# Substitutions in an antibody Fv directed at a bacterial HMA domain-containing protein

Target, a bacterial HMA domain-containing protein: MGAEDYQILTASAMQNILVFKTNIQSEGDLHIVKQIMCAIGIEDWNVDRKDIDCVLRVVSNEFSETQMIAHVTAAGFVCEELE

Starting Fv, numbered sequentially along each chain: VH: DVQLQESGPSLVKPSQTLSLTCSVTGDTSTVGFLSWIRKFPGNRLEYMGYVYIEDVTYYNPSLKSRISITRDTSKNQYYLDLNSVTTEDTATYYCANMLFNYWGQGTLVTVSA VL: DIVLTQSPATLSVTPGNSVSLSCRASQSVDDDLHWYQQKSHESPRLLIKYASERESGIPSRFSGSGSGTDFTLSINSVETEDFGMYFCQQDDIHSLTFGGGTKLEIK

Here is the predicted structure of the unmutated complex.
Amino acid sequence: MGAEDYQILTASAMQNILVFKTNIQSEGDLHIVKQIMCAIGIEDWNVDRKDIDCVLRVVSNEFSETQMIAHVTAAGFVCEELE
Amino acid sequence: DVQLQESGPSLVKPSQTLSLTCSVTGDTSTVGFLSWIRKFPGNRLEYMGYVYIEDVTYYNPSLKSRISITRDTSKNQYYLDLNSVTTEDTATYYCANMLFNYWGQGTLVTVSA
Amino acid sequence: DIVLTQSPATLSVTPGNSVSLSCRASQSVDDDLHWYQQKSHESPRLLIKYASERESGIPSRFSGSGSGTDFTLSINSVETEDFGMYFCQQDDIHSLTFGGGTKLEIK
């Protein structure tokens, strides 16, 4: 298995879990986020709205944290890395 | 508050490309998807598609490959191009934000020889 | 595509009376059904979102109900400014469609 094959396999097999602090709270907010996630092809996500940080959790091998922050903030939400 | 305004030609000849601009002012950070919708004579509304950031788009399959929706982030402008128009494309064209609670005033485009 | 069928096509009413407008979906849209008003020479105005949530600034005489396939917009005590077209709309993410509309006119 060549280095190129190893890189392709590793990228496609790895599960990246991205977490963010947000202000996503209301049912209306979740509808907006659902539309965005569907539009960009993310199926596995959730928001813990009982958490004071309204933690957004996204599973994606295709998007960086920076890209996710851009998508969520372009919809009008606060979104930043959760440490 | 956000304001949307459509602009472009009111008359286009068959086989040409219909090109419209949606200019957005005010709180531009809350637009989300920018959608285009048209209303035909007889009051039928048709959703045409949207553009979002990072070249994310959706186009109504009924428009096939004739439609292109693009944006210029530096100008807060969004563009609709509809290729190879016929008289059946005569309609009032609207742009709207993601939530559809803000719409432009609409611009009537007539396709006529 | 999901087809939204609105009835009646035209509804004549005397101001002060109440009316109900119907929207039926060809398959379940859960509560992803929205209502718009469009008066002559105006843009569509969002009235009700998610079947029953009134948009900010919309008078309380407008209400929505239903889920799944059968939806109703109710206008309690119609006022003269309420005449015009009413559209329902569903937004299954890649199947956004509008109903054919109901014209509300003075009797």
């Amino acid at each position: 298995m060549g280095a190129e094959d190893y890189q392709i396999l590793t990228a496609s097999a790895m599960q990246n879990i991205l977490v963010f602090k947000t202000n996503i709270q209301s049912e209306g907010d979740l509808h907006i986020v659902k539309q965005i996630m569907c539009a960009i092809g993310i199926e596995d996500w959730n928001v813990d709205r009982k958490d004071i940080d309204c933690v957004l959790r996204v599973v994606s091998n295709e998007f960086s944290e920076t890209q996710m922050i851009a998508h969520v903030t372009a919809a009008g939400f606060v979104c930043e890395e959760l440490e | 508050d956000v304001q949307l305004q459509e602009s472009g030609p009111s008359l286009v000849k068959p086989s040409q490309t219909l090109s419209l601009t949606c200019s957005v002012t005010g709180d531009t950070s809350t637009v989300g998807f920018l959608s285009w919708i048209r209303k035909f004579p007889g009051n039928r509304l048709e959703y045409m598609g949207y553009v979002y950031i990072e070249d994310v788009t959706y186009y109504n399959p009924s428009l096939k490959s004739r439609i292109s929706i693009t944006r210029d982030t530096s100008k807060n402008q969004y563009y609709l191009d509809l290729n190879s128009v016929t008289t059946e494309d005569t309609a009032t064209y609207y742009c709207a934000n993601m939530l559809f609670n803000y719409w432009g005033q609409g611009t009537l485009v007539t396709v006529s020889a | 595509d999901i087809v939204l069928t609105q009835s009646p096509a035209t509804l004549s009413v005397t101001p002060g009376n109440s009316v109900s407008l119907s929207c039926r979906a060809s398959q379940s849209v859960d509560d992803d059904l929205h209502w718009y008003q469009q008066k002559s020479h105006e843009s569509p105005r969002l009235l009700i979102k998610y079947a029953s949530e009134r948009e900010s600034g919309i008078p309380s005489r407008f209400s929505g109900s239903g889920s799944g396939t059968d939806f109703t917009l109710s206008i309690n005590s119609v006022e003269t400014e309420d005449f015009g077209m009413y559209f329902c709309q569903q937004d299954d993410i890649h199947s956004l469609t509008f109903g054919g509309g109901t014209k509300l006119e003075i009797k």

All structures and outcomes below were computational predictions, and none was confirmed by experiment.

## Trial 1: VH V56I

VH V56I was predicted to leave affinity essentially unaltered. In CDR-H2, valine lay against target A39, whereas the larger isoleucine reached target I40 instead, apparently an even exchange of hydrophobic contacts. The starting Fv remained the template, the best design so far.

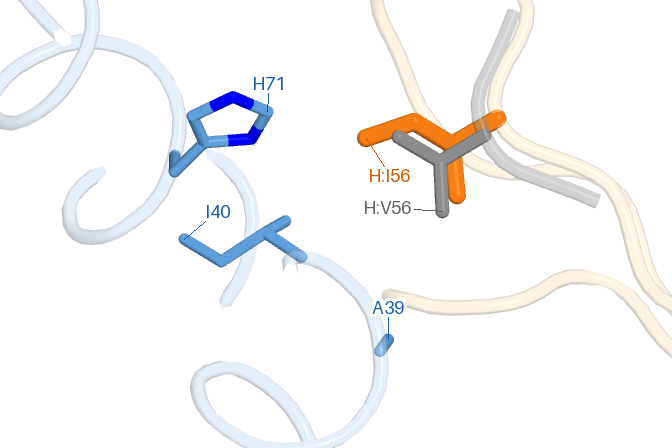
VH V56I, with the old side chain in gray, the new one in orange and target A39, I40 and H71 in blue. Here and below, any dashes link polar atoms that lie close in one sampled model; a bond that most other predictions lack is treated as absent in the text.

## Trial 2: VH F33L+I53L

The VH F33L+I53L mutant was expected to bind far less avidly than the template. VH F33 in CDR-H1 had covered target Q35, I36 and A39, and VH I53 in CDR-H2 had met target A70, H71 and A74. Both replacements were hydrophobic, suggesting that shape mattered, but no reliable complex emerged.

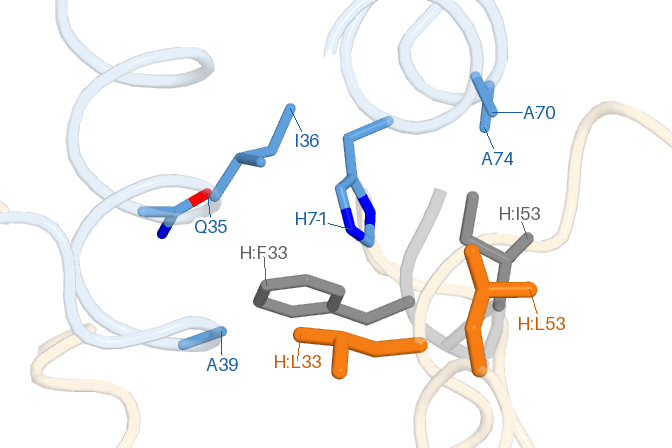
VH F33L+I53L with target Q35, I36, A39, A70, H71 and A74.

## Trial 3: VH Y52S+E54K

Predicted affinity for VH Y52S+E54K declined steeply from the template. VH Y52 had rested against target I36, H71 and A74 and hydrogen-bonded to the H71 backbone, while VH E54 also contacted that histidine. The variant could not be placed confidently. Ring loss, charge reversal or both may have been responsible.

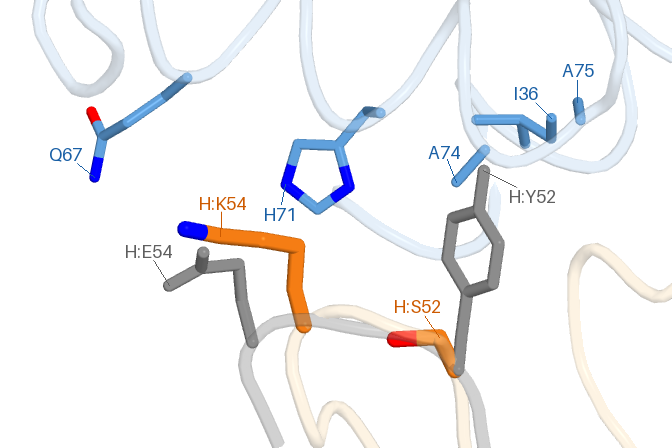
VH Y52S+E54K, laid onto the template pose, with target I36, H71 and A74.

## Trial 4: VH S29D+Y52E

VH S29D+Y52E greatly decreased computed affinity, leaving the binding mode uncertain. VH S29 had only grazed target T73 and A74, whereas VH Y52 was central. A carboxylate would plausibly suit the ring's largely nonpolar site poorly, although neither substitution was tested alone.

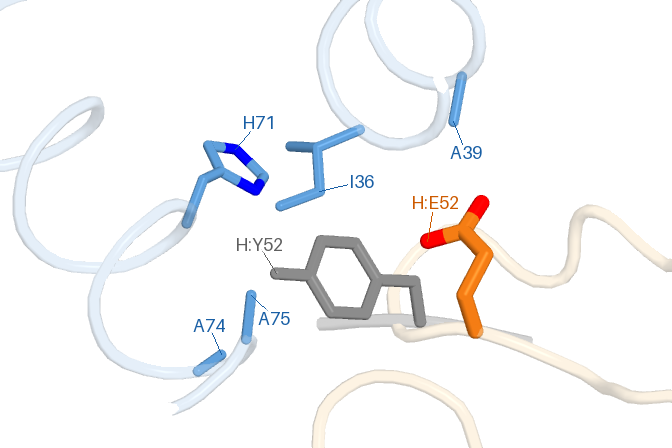
VH Y52E with target I36, H71 and A74.

## Trial 5: VH I53V+L99M

The VH I53V+L99M mutant was predicted to bind much more weakly than the template. The shorter VH V53 kept target H71 but lost A70 and A74, while methionine in CDR-H3 preserved leucine's contact with target I32. VL I93 also lost target C38. Reduced packing was a likely cause.

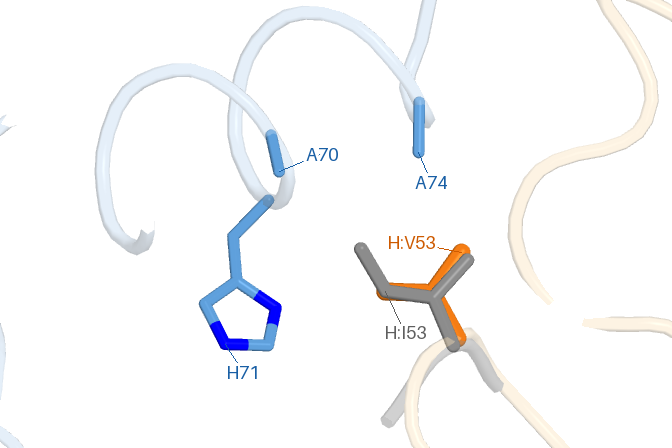
VH I53V with target A70, H71 and A74.

## Trial 6: VH G32N+I53T

For VH G32N+I53T, modelled affinity fell far below the template's, and no dependable pose was found. VH G32 had sat just within reach of target A74. Asparagine may have crowded this spot, or threonine may have been too small and polar to replace isoleucine against target A70, H71 and A74.

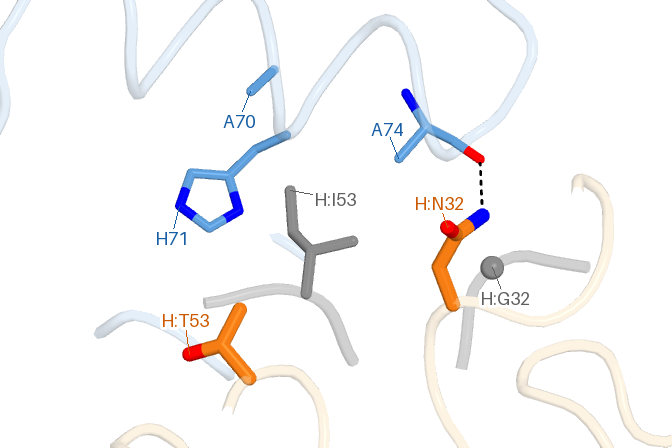
VH G32N+I53T with target A70, H71 and A74.

## Trial 7: VH Y52F + VL D92M

VH Y52F + VL D92M increased predicted affinity and became the template. Phenylalanine retained target I36, H71 and A74 without tyrosine's hydrogen bond, suggesting that the ring mattered more than the hydroxyl. VL position 92, in CDR-L3, made no consistent contact before or after. Target Q35 lost its contact with VH M98 and its hydrogen bond with VL D91, so the contacts did not explain the gain.

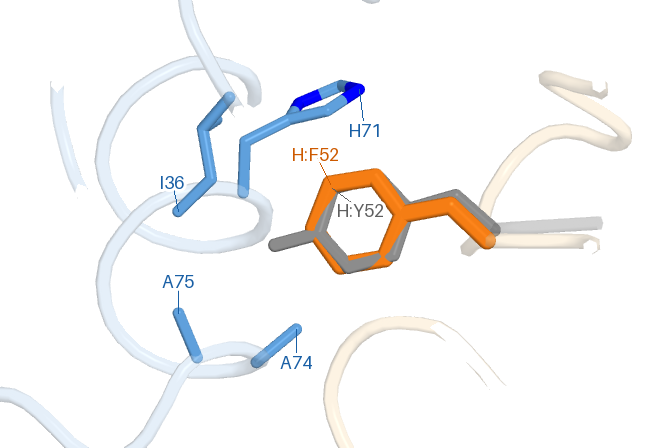
VH Y52F with target I36, H71, A74 and A75.

## Trial 8: VH S29R

The VH S29R mutant was expected to bind about as well as the template, which was retained. Like serine, arginine only brushed target T73, A74 and G76, although VH M98 regained target Q35. This peripheral site apparently accommodated a long, charged side chain without benefit.

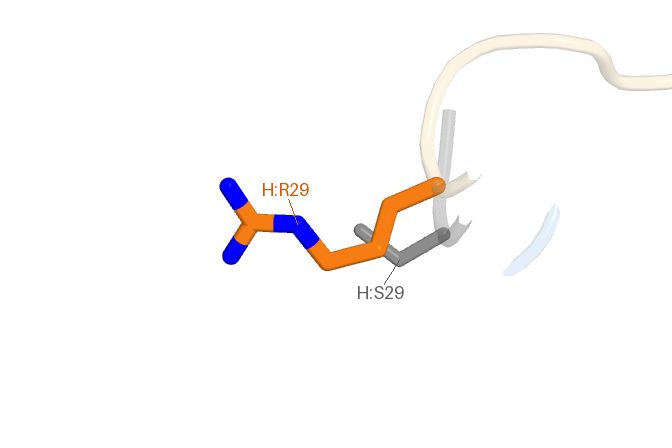
VH S29R, with no target residue near enough to draw.

## Trial 9: VH E54D

Computed affinity for VH E54D improved on the template, and the substitution was carried forward. Glutamate had by now only skimmed target H71, whereas aspartate hydrogen-bonded to it, probably because the shorter side chain positioned its carboxylate better. VH T30 also gained contact with target G76, and VL I93 with target Q35.

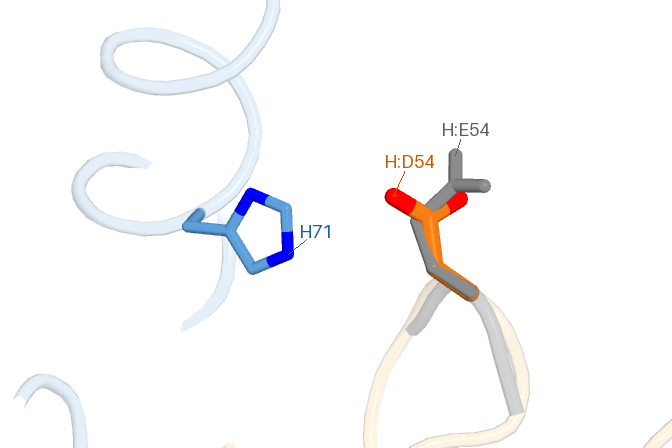
VH E54D with target H71.

## Trial 10: VH Y50N + VL D91N

VH Y50N + VL D91N sharply decreased predicted affinity. Either residue at VH position 50 scarcely reached target A39. VL D91 had hydrogen-bonded to target H31 and, through its backbone, to target Q35, whereas asparagine merely grazed target Q35 and C38. The Fv shifted, separating VH F33 from target I36 and breaking a backbone hydrogen bond between VH G32 and target A74. New contacts, including a salt bridge from VL D32 to target K34, evidently did not compensate.

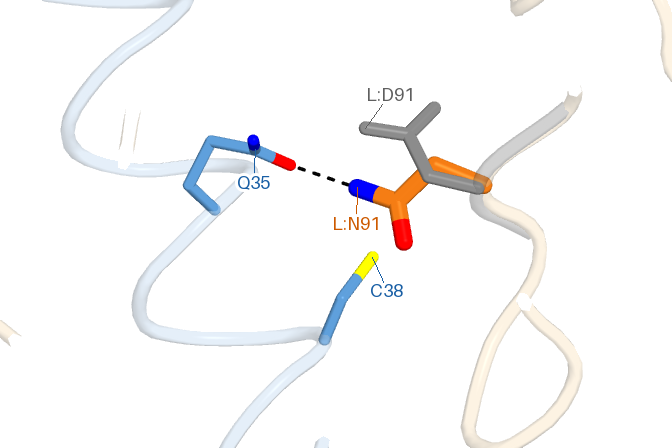
VL D91N with target Q35 and C38, the template laid onto the new pose.

## Trial 11: VH G32L+I53V

The VH G32L+I53V mutant was modelled as binding far less avidly than the template. Leucine met target I32 and A75, but glycine's backbone hydrogen bond to target A74 disappeared. Valine kept target A74 while losing A70 and H71. The Fv moved, perhaps to accommodate leucine, pulling VH F33 off target A39 and VH F52 off target H71.

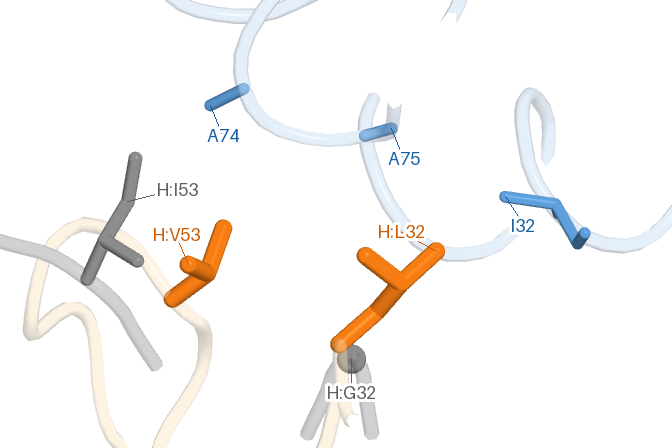
VH G32L+I53V with target I32, A74 and A75, the template laid onto the new pose.

## Trial 12: VH F52W+I53E

Predicted affinity for VH F52W+I53E showed a large decline from the template. The original pair had covered target I36, A70, H71 and A74. Tryptophan may have been too bulky, or glutamate too polar, for this patch, but there was no trustworthy pose to inspect.

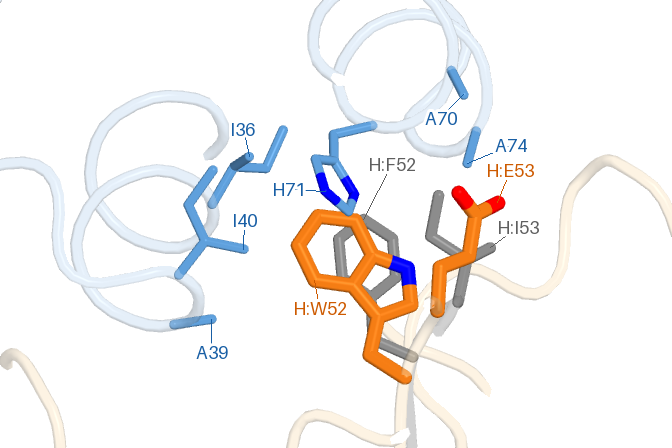
VH F52W+I53E with target I36, A70, H71 and A74.

## Trial 13: VH T30D + VL H94R

VH T30D + VL H94R greatly lowered modelled affinity. Aspartate lost threonine's contact with target G76, while arginine reached target C38 from a previously unengaged position. VH Y50 and F52 gained target A39 and I40, respectively, but VH F33 lost target Q35, VH V56 lost target A39, and the bond from VH G32 to target A74 broke. Disturbed CDR-H1 contacts may have outweighed the gains.

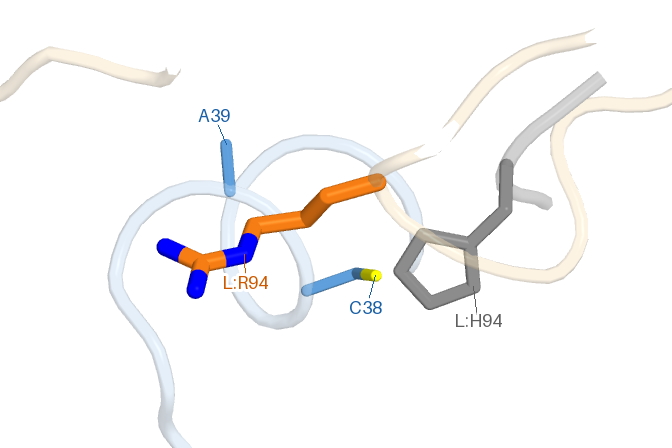
VL H94R with target C38 and A39.

## Trial 14: VH F52H + VL Y50L

The VH F52H + VL Y50L mutant was expected to bind much less tightly than the template. Histidine hydrogen-bonded to target H71 but gave up phenylalanine's packing against target I36, H71 and A74. In CDR-L2, leucine kept target H31 but lost G28. VH F33 and VL I93 also lost contacts, suggesting that the new interactions could not replace broad aromatic coverage.

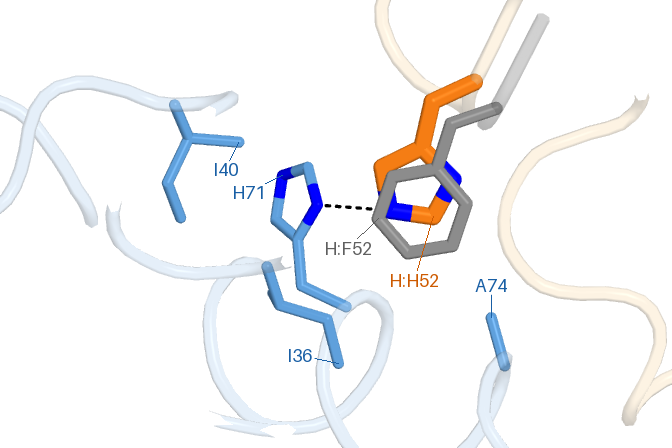
VH F52H with target I36, I40, H71 and A74.

## Trial 15: VH M98L

With VH M98L, computed affinity dropped far below the template's. The CDR-H3 methionine had lain against target I32 and Q35, whereas leucine contacted target A75 instead, and VH T30 lost target G76. A flexible, unbranched side chain apparently fitted here better than a branched one of similar size.

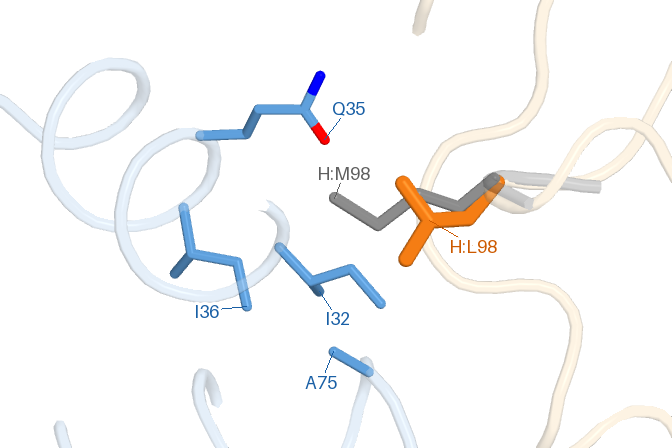
VH M98L with target I32, Q35, I36 and A75.

## Trial 16: VH S29N+F33Y

VH S29N+F33Y strongly reduced predicted affinity. VH position 29 remained marginal, while tyrosine kept target A39 but lost Q35 and I36. Other VH residues gained packing without offsetting the change. Since position 29 had tolerated arginine, the added hydroxyl was the likelier cause, though it was not isolated.

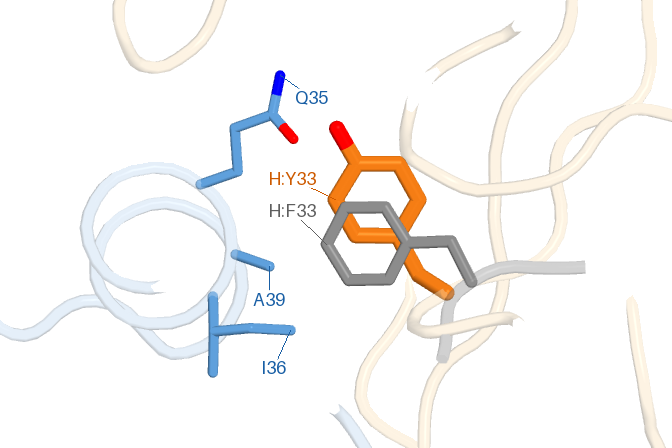
VH F33Y with target Q35, I36 and A39.

## Trial 17: VH T30S + VL H94N

The VH T30S + VL H94N mutant was predicted to bind more avidly than the template and replaced it. Threonine's packing against target G76 gave way to light contact between serine and target A74, A75 and G76. Neither residue at VL position 94 engaged the target consistently. The VL D91 backbone gained a hydrogen bond to target H31, so the benefit may have been indirect.

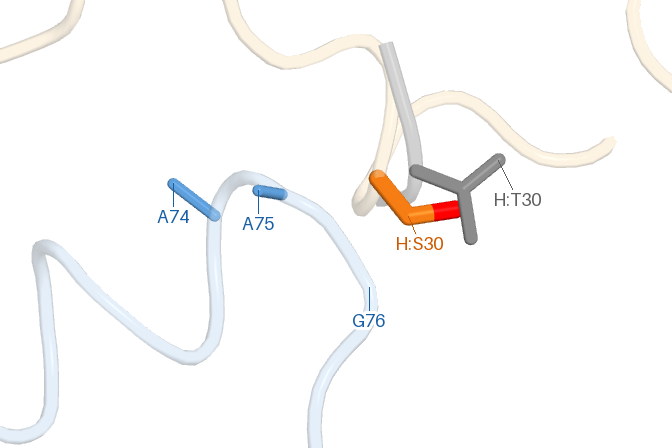
VH T30S with target A74, A75 and G76.

## VH T30S+Y52F+E54D + VL D92M+H94N

The best design combined the substitutions from trials 7, 9 and 17. Its interface was modelled with confidence, and its predicted binding was far better than that of the starting Fv.

Final Fv: VH: DVQLQESGPSLVKPSQTLSLTCSVTGDTSSVGFLSWIRKFPGNRLEYMGYVFIDDVTYYNPSLKSRISITRDTSKNQYYLDLNSVTTEDTATYYCANMLFNYWGQGTLVTVSA VL: DIVLTQSPATLSVTPGNSVSLSCRASQSVDDDLHWYQQKSHESPRLLIKYASERESGIPSRFSGSGSGTDFTLSINSVETEDFGMYFCQQDMINSLTFGGGTKLEIK

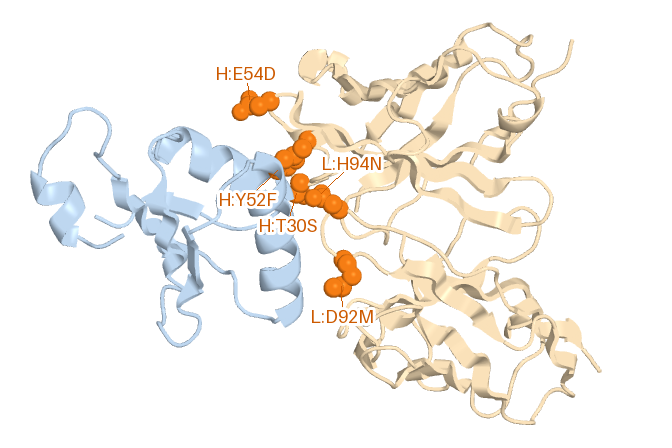
The final complex, with the target in pale blue, the Fv in pale orange and side chains differing from the start as orange spheres.

The predictions favored hydrophobic coverage of two helical stretches of the target. Phenylalanine suited VH position 33, against target Q35, I36 and A39, and VH position 52, against target I36, H71 and A74. VH I53 covered target A70, H71 and A74, while VH M98 and L99 met target I32. VH position 56 accepted valine or isoleucine.

Around this core, the models favored glycine at VH position 32, bonded to the target A74 backbone. VL D32, Y50 and D91 surrounded target H31, with both aspartates hydrogen-bonding to it, and VL I93 lay along target K34, Q35 and C38. Aspartate was preferred to glutamate at VH position 54, although its bond to target H71 was not among the final contacts.

The predictions disfavored leucine at VH position 98. Evidence from paired substitutions also argued against polar or oversized residues at VH position 52, and against replacing VH G32, F33 or I53, or VL Y50 or D91. Even conservative substitutions in the core could be costly, and new contacts elsewhere did not reliably make up for them.